# Antibody Fv design against a Flavobacterium T9SS type A sorting domain-containing protein

Target sequence: AIASDVQLEVVNVFEALAYPNPFAENFKLDVKTNSEANIQVRVYDMIGKLVEDKMINASDIQNFELGNQYPSGVYNVIVSQESNTKTLRVIKR

Starting Fv, with each chain numbered sequentially: VH: QVQLQQPGAEVVKPGASVRLSCKASGYTFTFSAINWVKQRPGQGLEWIGNIFPYKGTTNHNEKFKSKATLTADTSSSTAYMQLSSLTSDDSAVYYCARGTVNEFGMDYWGQGTTLTVSS VL: DVQMTQSPASLSVSVGETVTITCRASENIDIMLAWYQQKQGKSPQLLVYAVSELEAGVPSRFSGSGSGTQYSLKINSLQSEDFGSYYCQHNEQARITFGSGTKLEIK

Predicted structure:
Amino acid sequence: AIASDVQLEVVNVFEALAYPNPFAENFKLDVKTNSEANIQVRVYDMIGKLVEDKMINASDIQNFELGNQYPSGVYNVIVSQESNTKTLRVIKR
Amino acid sequence: QVQLQQPGAEVVKPGASVRLSCKASGYTFTFSAINWVKQRPGQGLEWIGNIFPYKGTTNHNEKFKSKATLTADTSSSTAYMQLSSLTSDDSAVYYCARGTVNEFGMDYWGQGTTLTVSS
Amino acid sequence: DVQMTQSPASLSVSVGETVTITCRASENIDIMLAWYQQKQGKSPQLLVYAVSELEAGVPSRFSGSGSGTQYSLKINSLQSEDFGSYYCQHNEQARITFGSGTKLEIK
């Protein structure tokens, strides 16, 4: 094991952003992570119905677009990698 | 720990311009917007505009579109607001505040810069 | 621009009372509503985002509710540290508007 301050600073950096928000046609995800594991993206509407479920290579996430044919409304976007999870709320116009 | 650092005070003369700074630390600067908020003494909060440093996209309250220019330097994690053609009406406290498009709120605030426009 | 009408403009209340502050938007703002507390001489602090989500560290006596154009912040069992000004906010990427504020004074 490496006994240095660097290990303390590598505490699971997992950040995600969905943009634009609100969106008219589609939105993209930007994810900052220190892991190369696949990223799962699940999208639920506000009554809890799963509307999208994708497993994406971490290197491909920046090219991924979602939401194009969603009905207008509010959605929860759950972005997961290993044990890290981030929930993002987006609004389709 | 997220911090937004602002100078405490600026004193300038009418007709001049000033550039206010907001140095961010403790998070990935490009993953959040920086908002600017004006508060005159004894008055409420007024949104001026924001910048998304990732793409440099700015949005303004129409009232401030010609008054305020918003920029960011990602290499120093610093947002700037330039206020032009200053008058006494510009004397106020100016806050910067972090928010993301996905949170619908401004979760961390600077301590504010008190701008005094005085002869 | 969305107009945010906040009421009351001020009120004086005793510790232990329950207070409700309301905010009306000029159009449907969905879940894009936040509440802030500002104590005298200090920066605003986020209390509630997305209508009803409490920011970390905010006491459970605070709660937000509402939908469409009508929103409320409720403070149960008011404490002396709760005095100050409260602002609602419509928070959208290109359009952000604060309410006019409510000054809460403790008797």
């Amino acid at each position: 094991a490496i006994a240095s301050d660097v290990q303390l600073e590598v505490v699971n950096v997992f950040e995600a952003l969905a943009y634009p928000n609100p969106f008219a046609e589609n939105f993209k995800l930007d994810v900052k992570t220190n892991s190369e594991a696949n990223i799962q993206v699940r999208v639920y509407d506000m009554i809890g119905k799963l509307v999208e479920d994708k497993m994406i290579n971490a290197s491909d996430i920046q090219n991924f677009e979602l939401g194009n044919q969603y009905p207008s409304g509010v959605y929860n976007v759950i972005v997961s990698q290993e044990s890290n999870t981030k929930t993002l709320r987006v609004i389709k116009r | 720990q997220v911090q937004l650092q602002q100078p405490g005070a600026e004193v300038v003369k009418p007709g001049a311009s000033v550039r206010l700074s907001c140095k961010a630390s403790g998070y990935t600067f490009t993953f959040s917007a920086i908002n600017w908020v004006k508060q005159r003494p004894g008055q409420g909060l007024e949104w001026i505009g924001n910048i998304f440093p990732y793409k440099g996209t700015t949005n303004h309250n129409e009232k401030f579109k010609s008054k305020a220019t918003l920029t960011a330097d990602t290499s120093s994690s610093t947002a700037y607001m330039q206020l032009s053609s200053l008058t006494s009406d510009d004397s106020a406290v100016y806050y910067c505040a972090r928010g993301t498009v996905n949170e619908f709120g401004m979760d961390y605030w600077g301590q504010g810069t008190t701008l005094t426009v005085s002869s | 621009d969305v107009q945010m009408t906040q009421s009351p403009a001020s009120l004086s209340v005793s510790v232990g009372e329950t207070v409700t502050i309301t905010c009306r938007a000029s159009e449907n703002i969905d879940i894009m509503l936040a509440w802030y507390q500002q104590k005298q001489g200090k920066s605003p602090q986020l209390l509630v985002y997305a209508v009803s989500e409490l920011e970390a560290g905010v006491p459970s006596r605070f709660s937000g509710s509402g939908s469409g154009t009508q929103y409320s912040l409720k403070i149960n069992s008011l404490q002396s540290e709760d005095f100050g000004s409260y602002y609602c906010q419509h928070n959208e990427q290109a359009r952000i508007t604060f309410g006019s504020g409510t000054k809460l004074e403790i008797k």

All structures and outcomes here are model predictions, and none has been checked by experiment.

## Round 1: heavy F31W + light E53D + light A94S

Predicted binding is stronger, and this variant becomes the template. Heavy F31 lies against target E15, A16, L17, D30 and K32, and the larger tryptophan also reaches V31. Light D53 keeps the salt bridge to target R89 with less packing, while light 94 stays out of steady contact. The broader ring plausibly helps, though it is not tested alone.

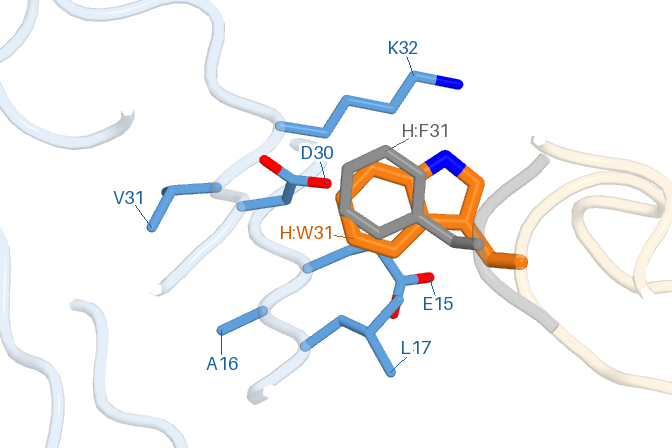
Heavy F31W beside target E15, A16, L17 and D30 to K32, with the old side chain gray, the new one orange and the target blue. Here and below, any dashes link polar atoms that lie close in one sampled model; some don't hold up in repeat predictions, and the text doesn't count them.

## Round 2: heavy Y54W + heavy F104L + light E92N

The variant ranks far worse than the template, and the model cannot place it reliably. In the template, heavy Y54 hydrogen-bonds to target D30, heavy F104 rests against target N21, R89 and I91, and light E92 forms a salt bridge with target R93. Losing the hydroxyl, the ring or the charge could each be responsible.

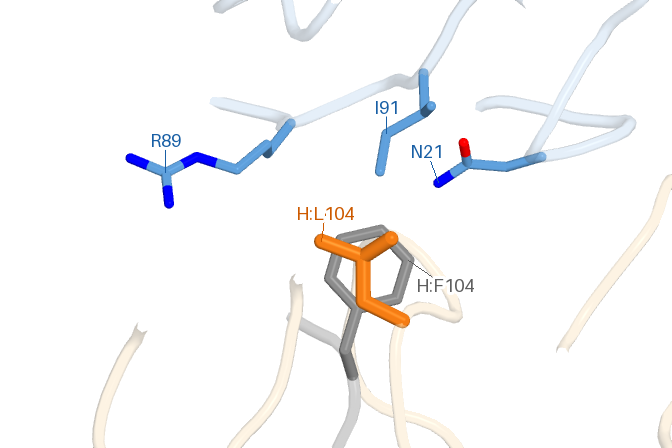
Heavy F104L with target N21, R89 and I91.

## Round 3: heavy V101E + light Y49N

This pair underperforms badly in silico, with no dependable binding mode. Heavy V101 sits against target L17, a hydrophobic neighbor that probably suits a carboxylate poorly. Light Y49, in the framework, only grazes target R89, though it might also support nearby loops.

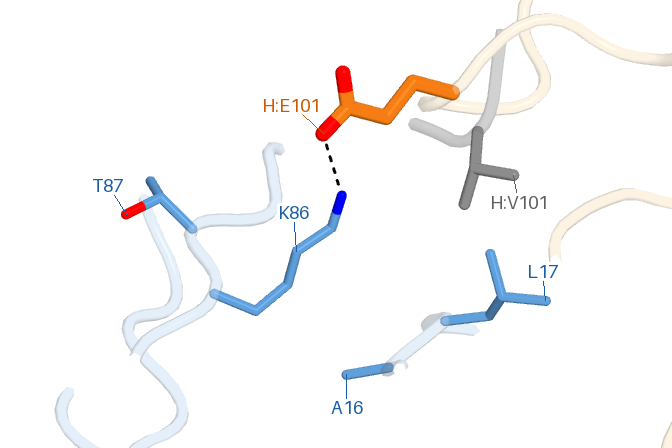
Heavy V101E with target A16, L17, K86 and T87.

## Round 4: heavy W31F + light M32F

By the model, the Fv is much less likely to bind, and its placement is uncertain. Heavy F31 is compatible with the starting complex, so suspicion falls mainly on light M32F. The flexible methionine fits against target P22 and I91, where a rigid ring may lack room.

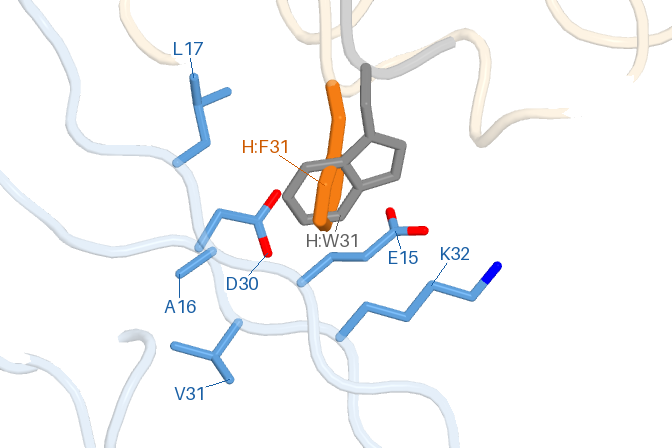
Heavy W31F with target E15, A16, L17 and D30 to K32.

## Round 5: light I31P + light E92D

Predicted binding is far weaker, and no credible complex emerges. Light I31 covers target V74, R89 and I91; proline offers less reach and constrains the CDR-L1 backbone. Aspartate at light 92 keeps the charge but may be too short to meet target R93.

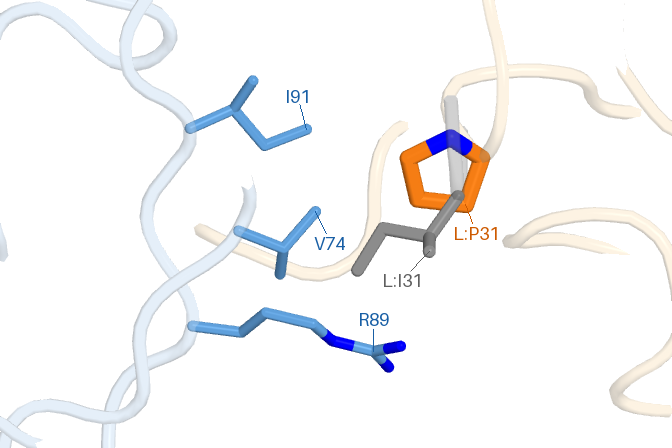
Light I31P with target V74, R89 and I91.

## Round 6: heavy F104Q + light Y49L + light E92Y

The modelled interface deteriorates sharply, leaving the pose unresolved. Glutamine puts a polar amide where heavy F104 meets target I91, and tyrosine at light 92 cannot form the salt bridge to target R93. Light Y49L alters a marginal contact with target R89. Their separate costs are unknown.

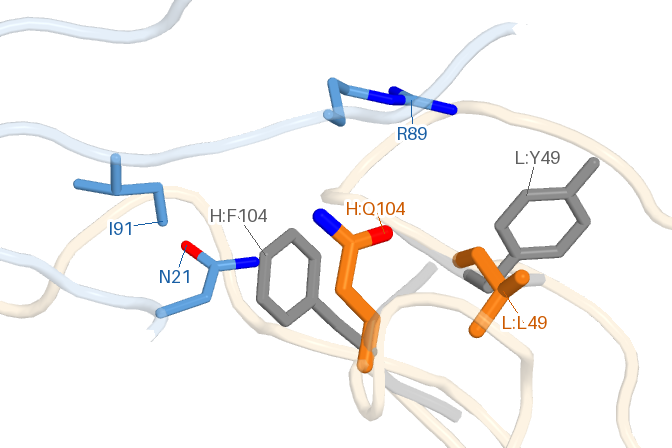
Heavy F104Q and light Y49L near target N21, R89 and I91, with the variant laid onto the template's pose.

## Round 7: heavy T28N + light D30E + light I31L

These substitutions rank far worse, and the model settles on no clear pose. Heavy T28 only brushes target E15 and K32. Light D30 touches target I91, which light I31 also covers along with V74 and R89. Both light substitutions conserve chemistry, so this patch may be sensitive to side-chain length and branching.

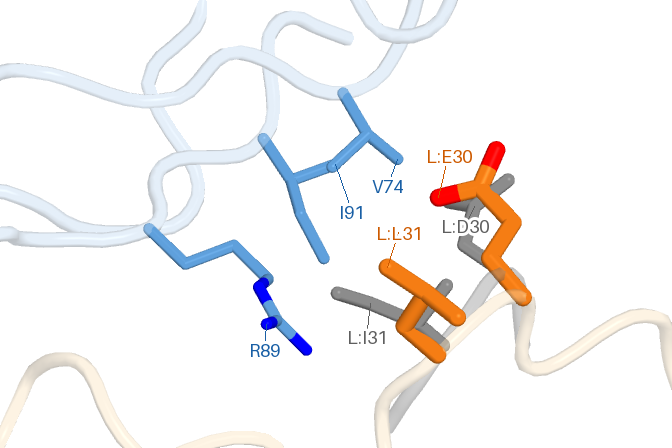
Light I31L and light D30E with target V74, R89 and I91.

## Round 8: heavy N102K + heavy E103I + light A50M

Binding becomes much less likely by the model, which finds no trustworthy arrangement. Heavy N102 hydrogen-bonds to the backbone of target A18 and leans on L88, a geometry that the long lysine may not reproduce. Heavy E103 has no steady target contact, and methionine adds bulk where light A50 just reaches target R89.

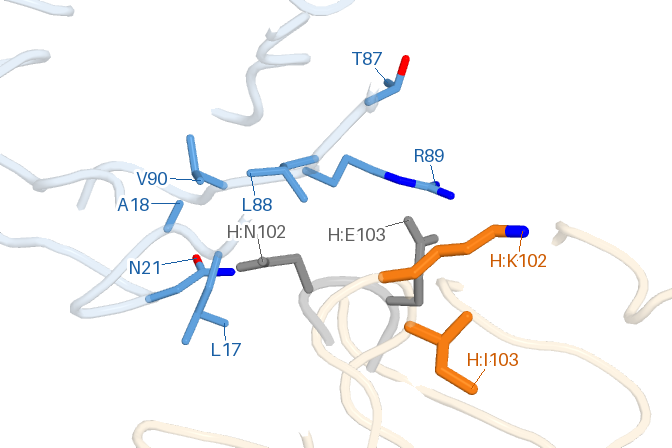
Heavy N102K and heavy E103I near target L17, A18, N21 and T87 to V90, with the variant laid onto the template's pose.

## Round 9: heavy Y54M + heavy N102Y + heavy F104W

The variant falls far behind in silico and cannot be positioned with confidence. Methionine lacks the hydroxyl that heavy Y54 offers target D30. The other substitutions enlarge CDR-H3 residues that already touch the target, possibly crowding them and disrupting the bond from heavy N102 to target A18.

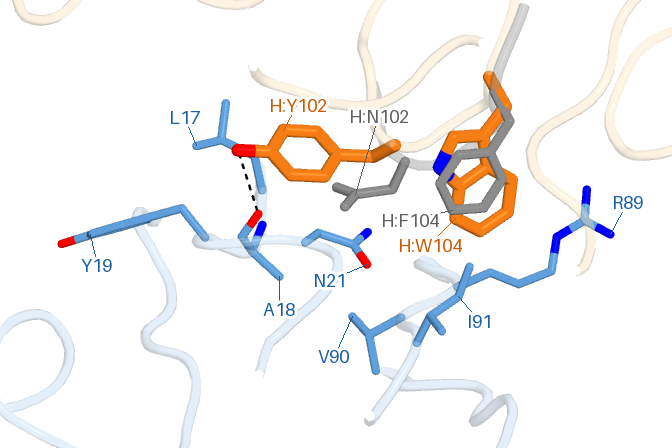
Heavy N102Y and heavy F104W with target L17 to Y19, N21 and R89 to I91.

## Round 10: light E92R

This substitution alone makes predicted binding far weaker, with no reliable pose. Light E92 lies against target P22 and pairs with R93. Arginine reverses the charge where light R95 is already close to target R93, so repulsion probably replaces attraction. Loss of this glutamate may also contribute in rounds 2, 5 and 6.

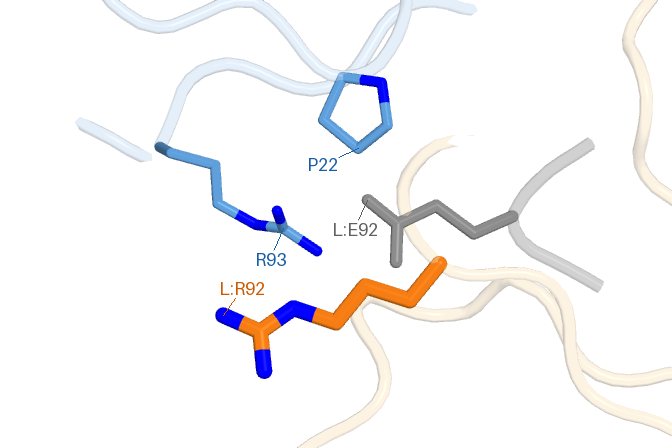
Light E92R near target P22 and R93, with the variant laid onto the template's pose.

## Round 11: heavy A33L

The modelled interface improves greatly, and heavy L33 joins the template. Neither alanine nor leucine touches the target steadily. Elsewhere, heavy Y54 gains packing with target Y19, heavy N102 gains a hydrogen bond to the backbone of target R89, and light R95 is no longer close to target R93. Leucine may fill space behind the binding loops and help position them.

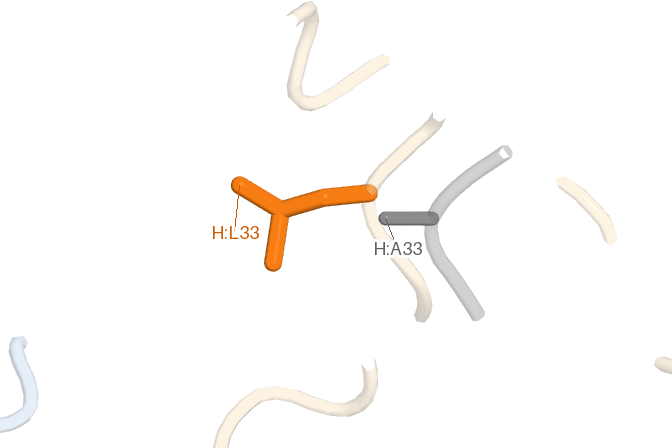
Heavy A33L, with no target residue close enough to draw.

## Round 12: heavy T100K + light I96S

The pair outperforms the template in silico, and both substitutions are carried forward. Neither position holds a steady target contact before or after. Heavy F52 now meets target L17 and Y19, although heavy K55 comes near the like-charged target K28. The benefit appears indirect and cannot be assigned to either substitution.

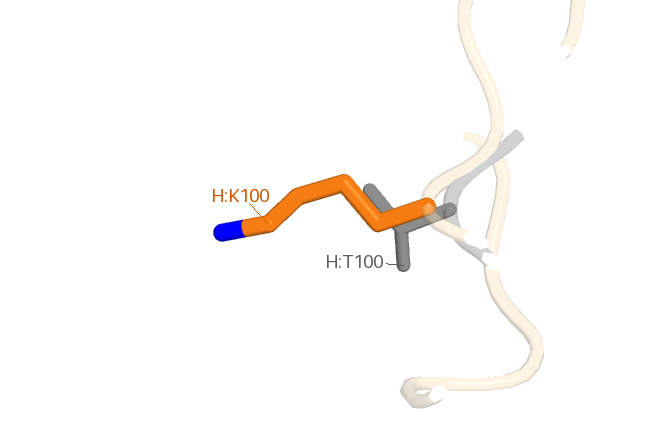
Heavy T100K, with no target residue close enough to draw.

## Round 13: heavy Y54N + heavy N102I + light Q93L

The variant ranks far worse, and its binding mode is undetermined. Asparagine lacks the ring that heavy Y54 lays against target L17, Y19 and D30. Heavy N102 hydrogen-bonds to the backbone of target A18 and R89, and light Q93 to that of target N21. Isoleucine and leucine side chains cannot make such bonds, which may account for much of the loss.

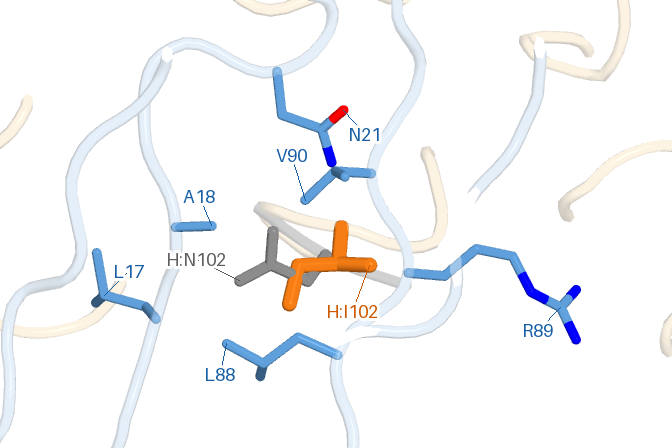
Heavy N102I with target L17, A18, N21 and L88 to V90.

## Round 14: heavy K55R + heavy N102W

Predicted binding is weaker. Heavy R55 behaves like the lysine, touching target Y19 and staying near K28. Heavy W102 rests on target L17 and L88 but loses the hydrogen bonds to the A18 and R89 backbone, while heavy V101 shifts its packing from target L17 to N21. The missing bonds are the likeliest cause.

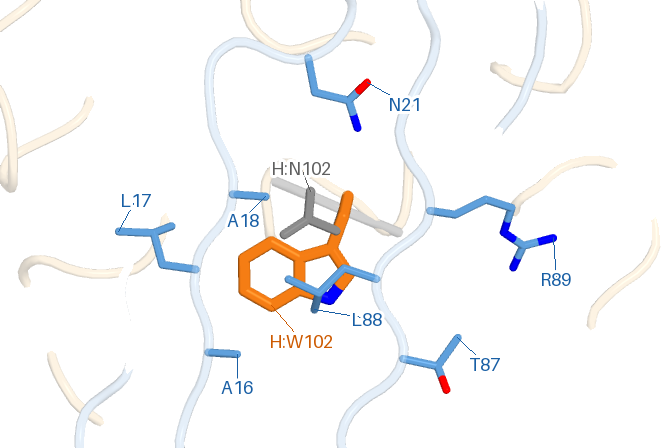
Heavy N102W with target A16 to A18, N21 and T87 to R89.

## Round 15: heavy F52Y

The tyrosine underperforms in silico. It keeps the contacts with target L17 and Y19 and adds a hydrogen bond to D30. Heavy W31 and K55 also gain polar contacts with target D30, and heavy N102 with the backbone of target A16. However, heavy Y54 leaves target L17 and Y19, and heavy T28 loses its bond to target E15. These losses apparently outweigh the new bonds.

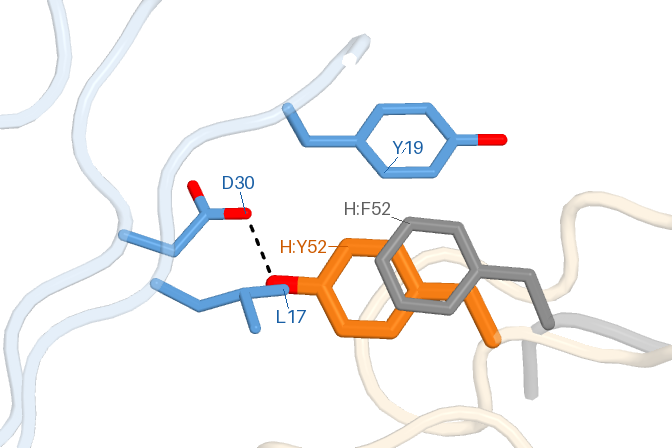
Heavy F52Y with target L17, Y19 and D30.

## Round 16: heavy T28N + heavy N102P + heavy F104R

The modelled interface deteriorates severely, and the pose shifts. Heavy N28 retains the hydrogen bond to target E15. Heavy P102 touches target N21 but loses the backbone bonds to A18 and R89, and heavy R104 gives up target N21 and I91. Heavy F52 and Y54 both leave target Y19. New salt bridges, from heavy K55 to target D30 and heavy E103 to target R89, do not appear to compensate.

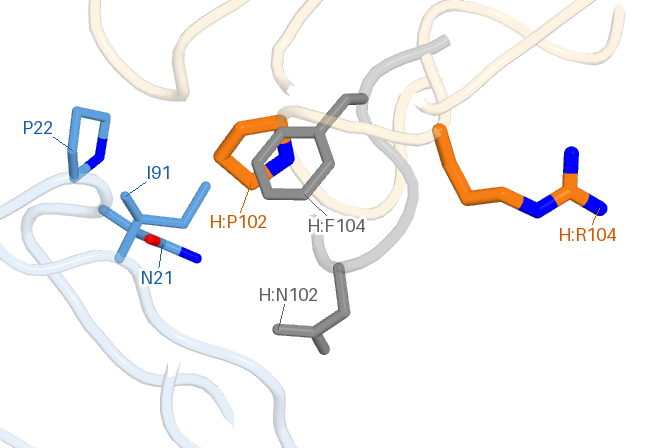
Heavy N102P and heavy F104R with target N21, P22 and I91, with the template laid onto the new pose.

## Round 17: light D53E

The ranking is essentially unchanged, and the template keeps light D53. Either acid forms the salt bridge to target R89, so side-chain length seems unimportant here. This suggests that light E53D contributes little in round 1.

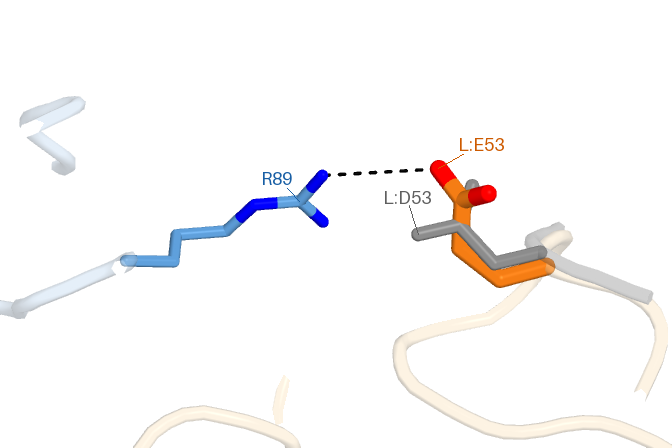
Light D53E with target R89.

## The resulting design

The best design is the template from round 12, carrying heavy F31W + A33L + T100K and light E53D + A94S + I96S. It ranks far better than the starting Fv, and its interface is predicted with confidence.

Final sequence: VH: QVQLQQPGAEVVKPGASVRLSCKASGYTFTWSLINWVKQRPGQGLEWIGNIFPYKGTTNHNEKFKSKATLTADTSSSTAYMQLSSLTSDDSAVYYCARGKVNEFGMDYWGQGTTLTVSS VL: DVQMTQSPASLSVSVGETVTITCRASENIDIMLAWYQQKQGKSPQLLVYAVSDLEAGVPSRFSGSGSGTQYSLKINSLQSEDFGSYYCQHNEQSRSTFGSGTKLEIK

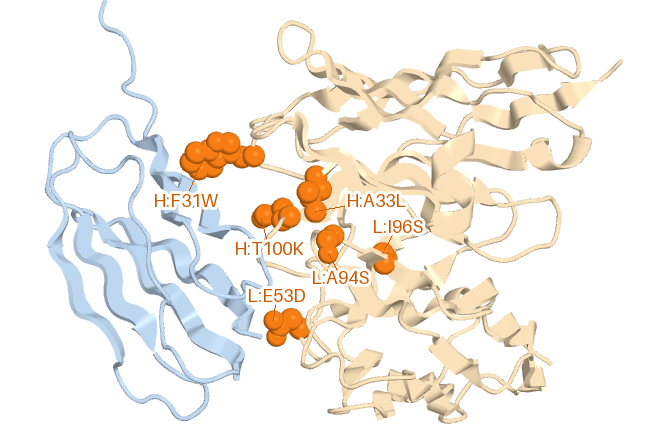
The final complex, with the target pale blue, the binder pale orange and side chains that differ from the start as orange spheres.

## What the target wants from a binder

The predictions favor aromatic cover for the target's strands: heavy W31 over E15 to L17 and D30 to K32, and heavy F52 and Y54 over L17 and Y19, with the tyrosine also bonding to D30. Heavy V101 adds nonpolar contact with target L17, while heavy F104, light I31 and light M32 surround target I91. Leucine at heavy 33 seems to support the interface indirectly.

Among polar contacts, they favor amides at heavy 102 and light 93, bonding to the target backbone at A18, R89 and N21. The target's arginines pair with acids: aspartate or glutamate at light 53 for R89, and glutamate at light 92 for R93.

The clearest things to avoid are arginine at light 92 and a hydroxyl on heavy F52. Every variant replacing heavy Y54, N102 or F104, or light I31, also ranks worse, though always alongside other substitutions. In these models, new polar contacts do not pay when they come at the expense of aromatic packing on target L17 and Y19.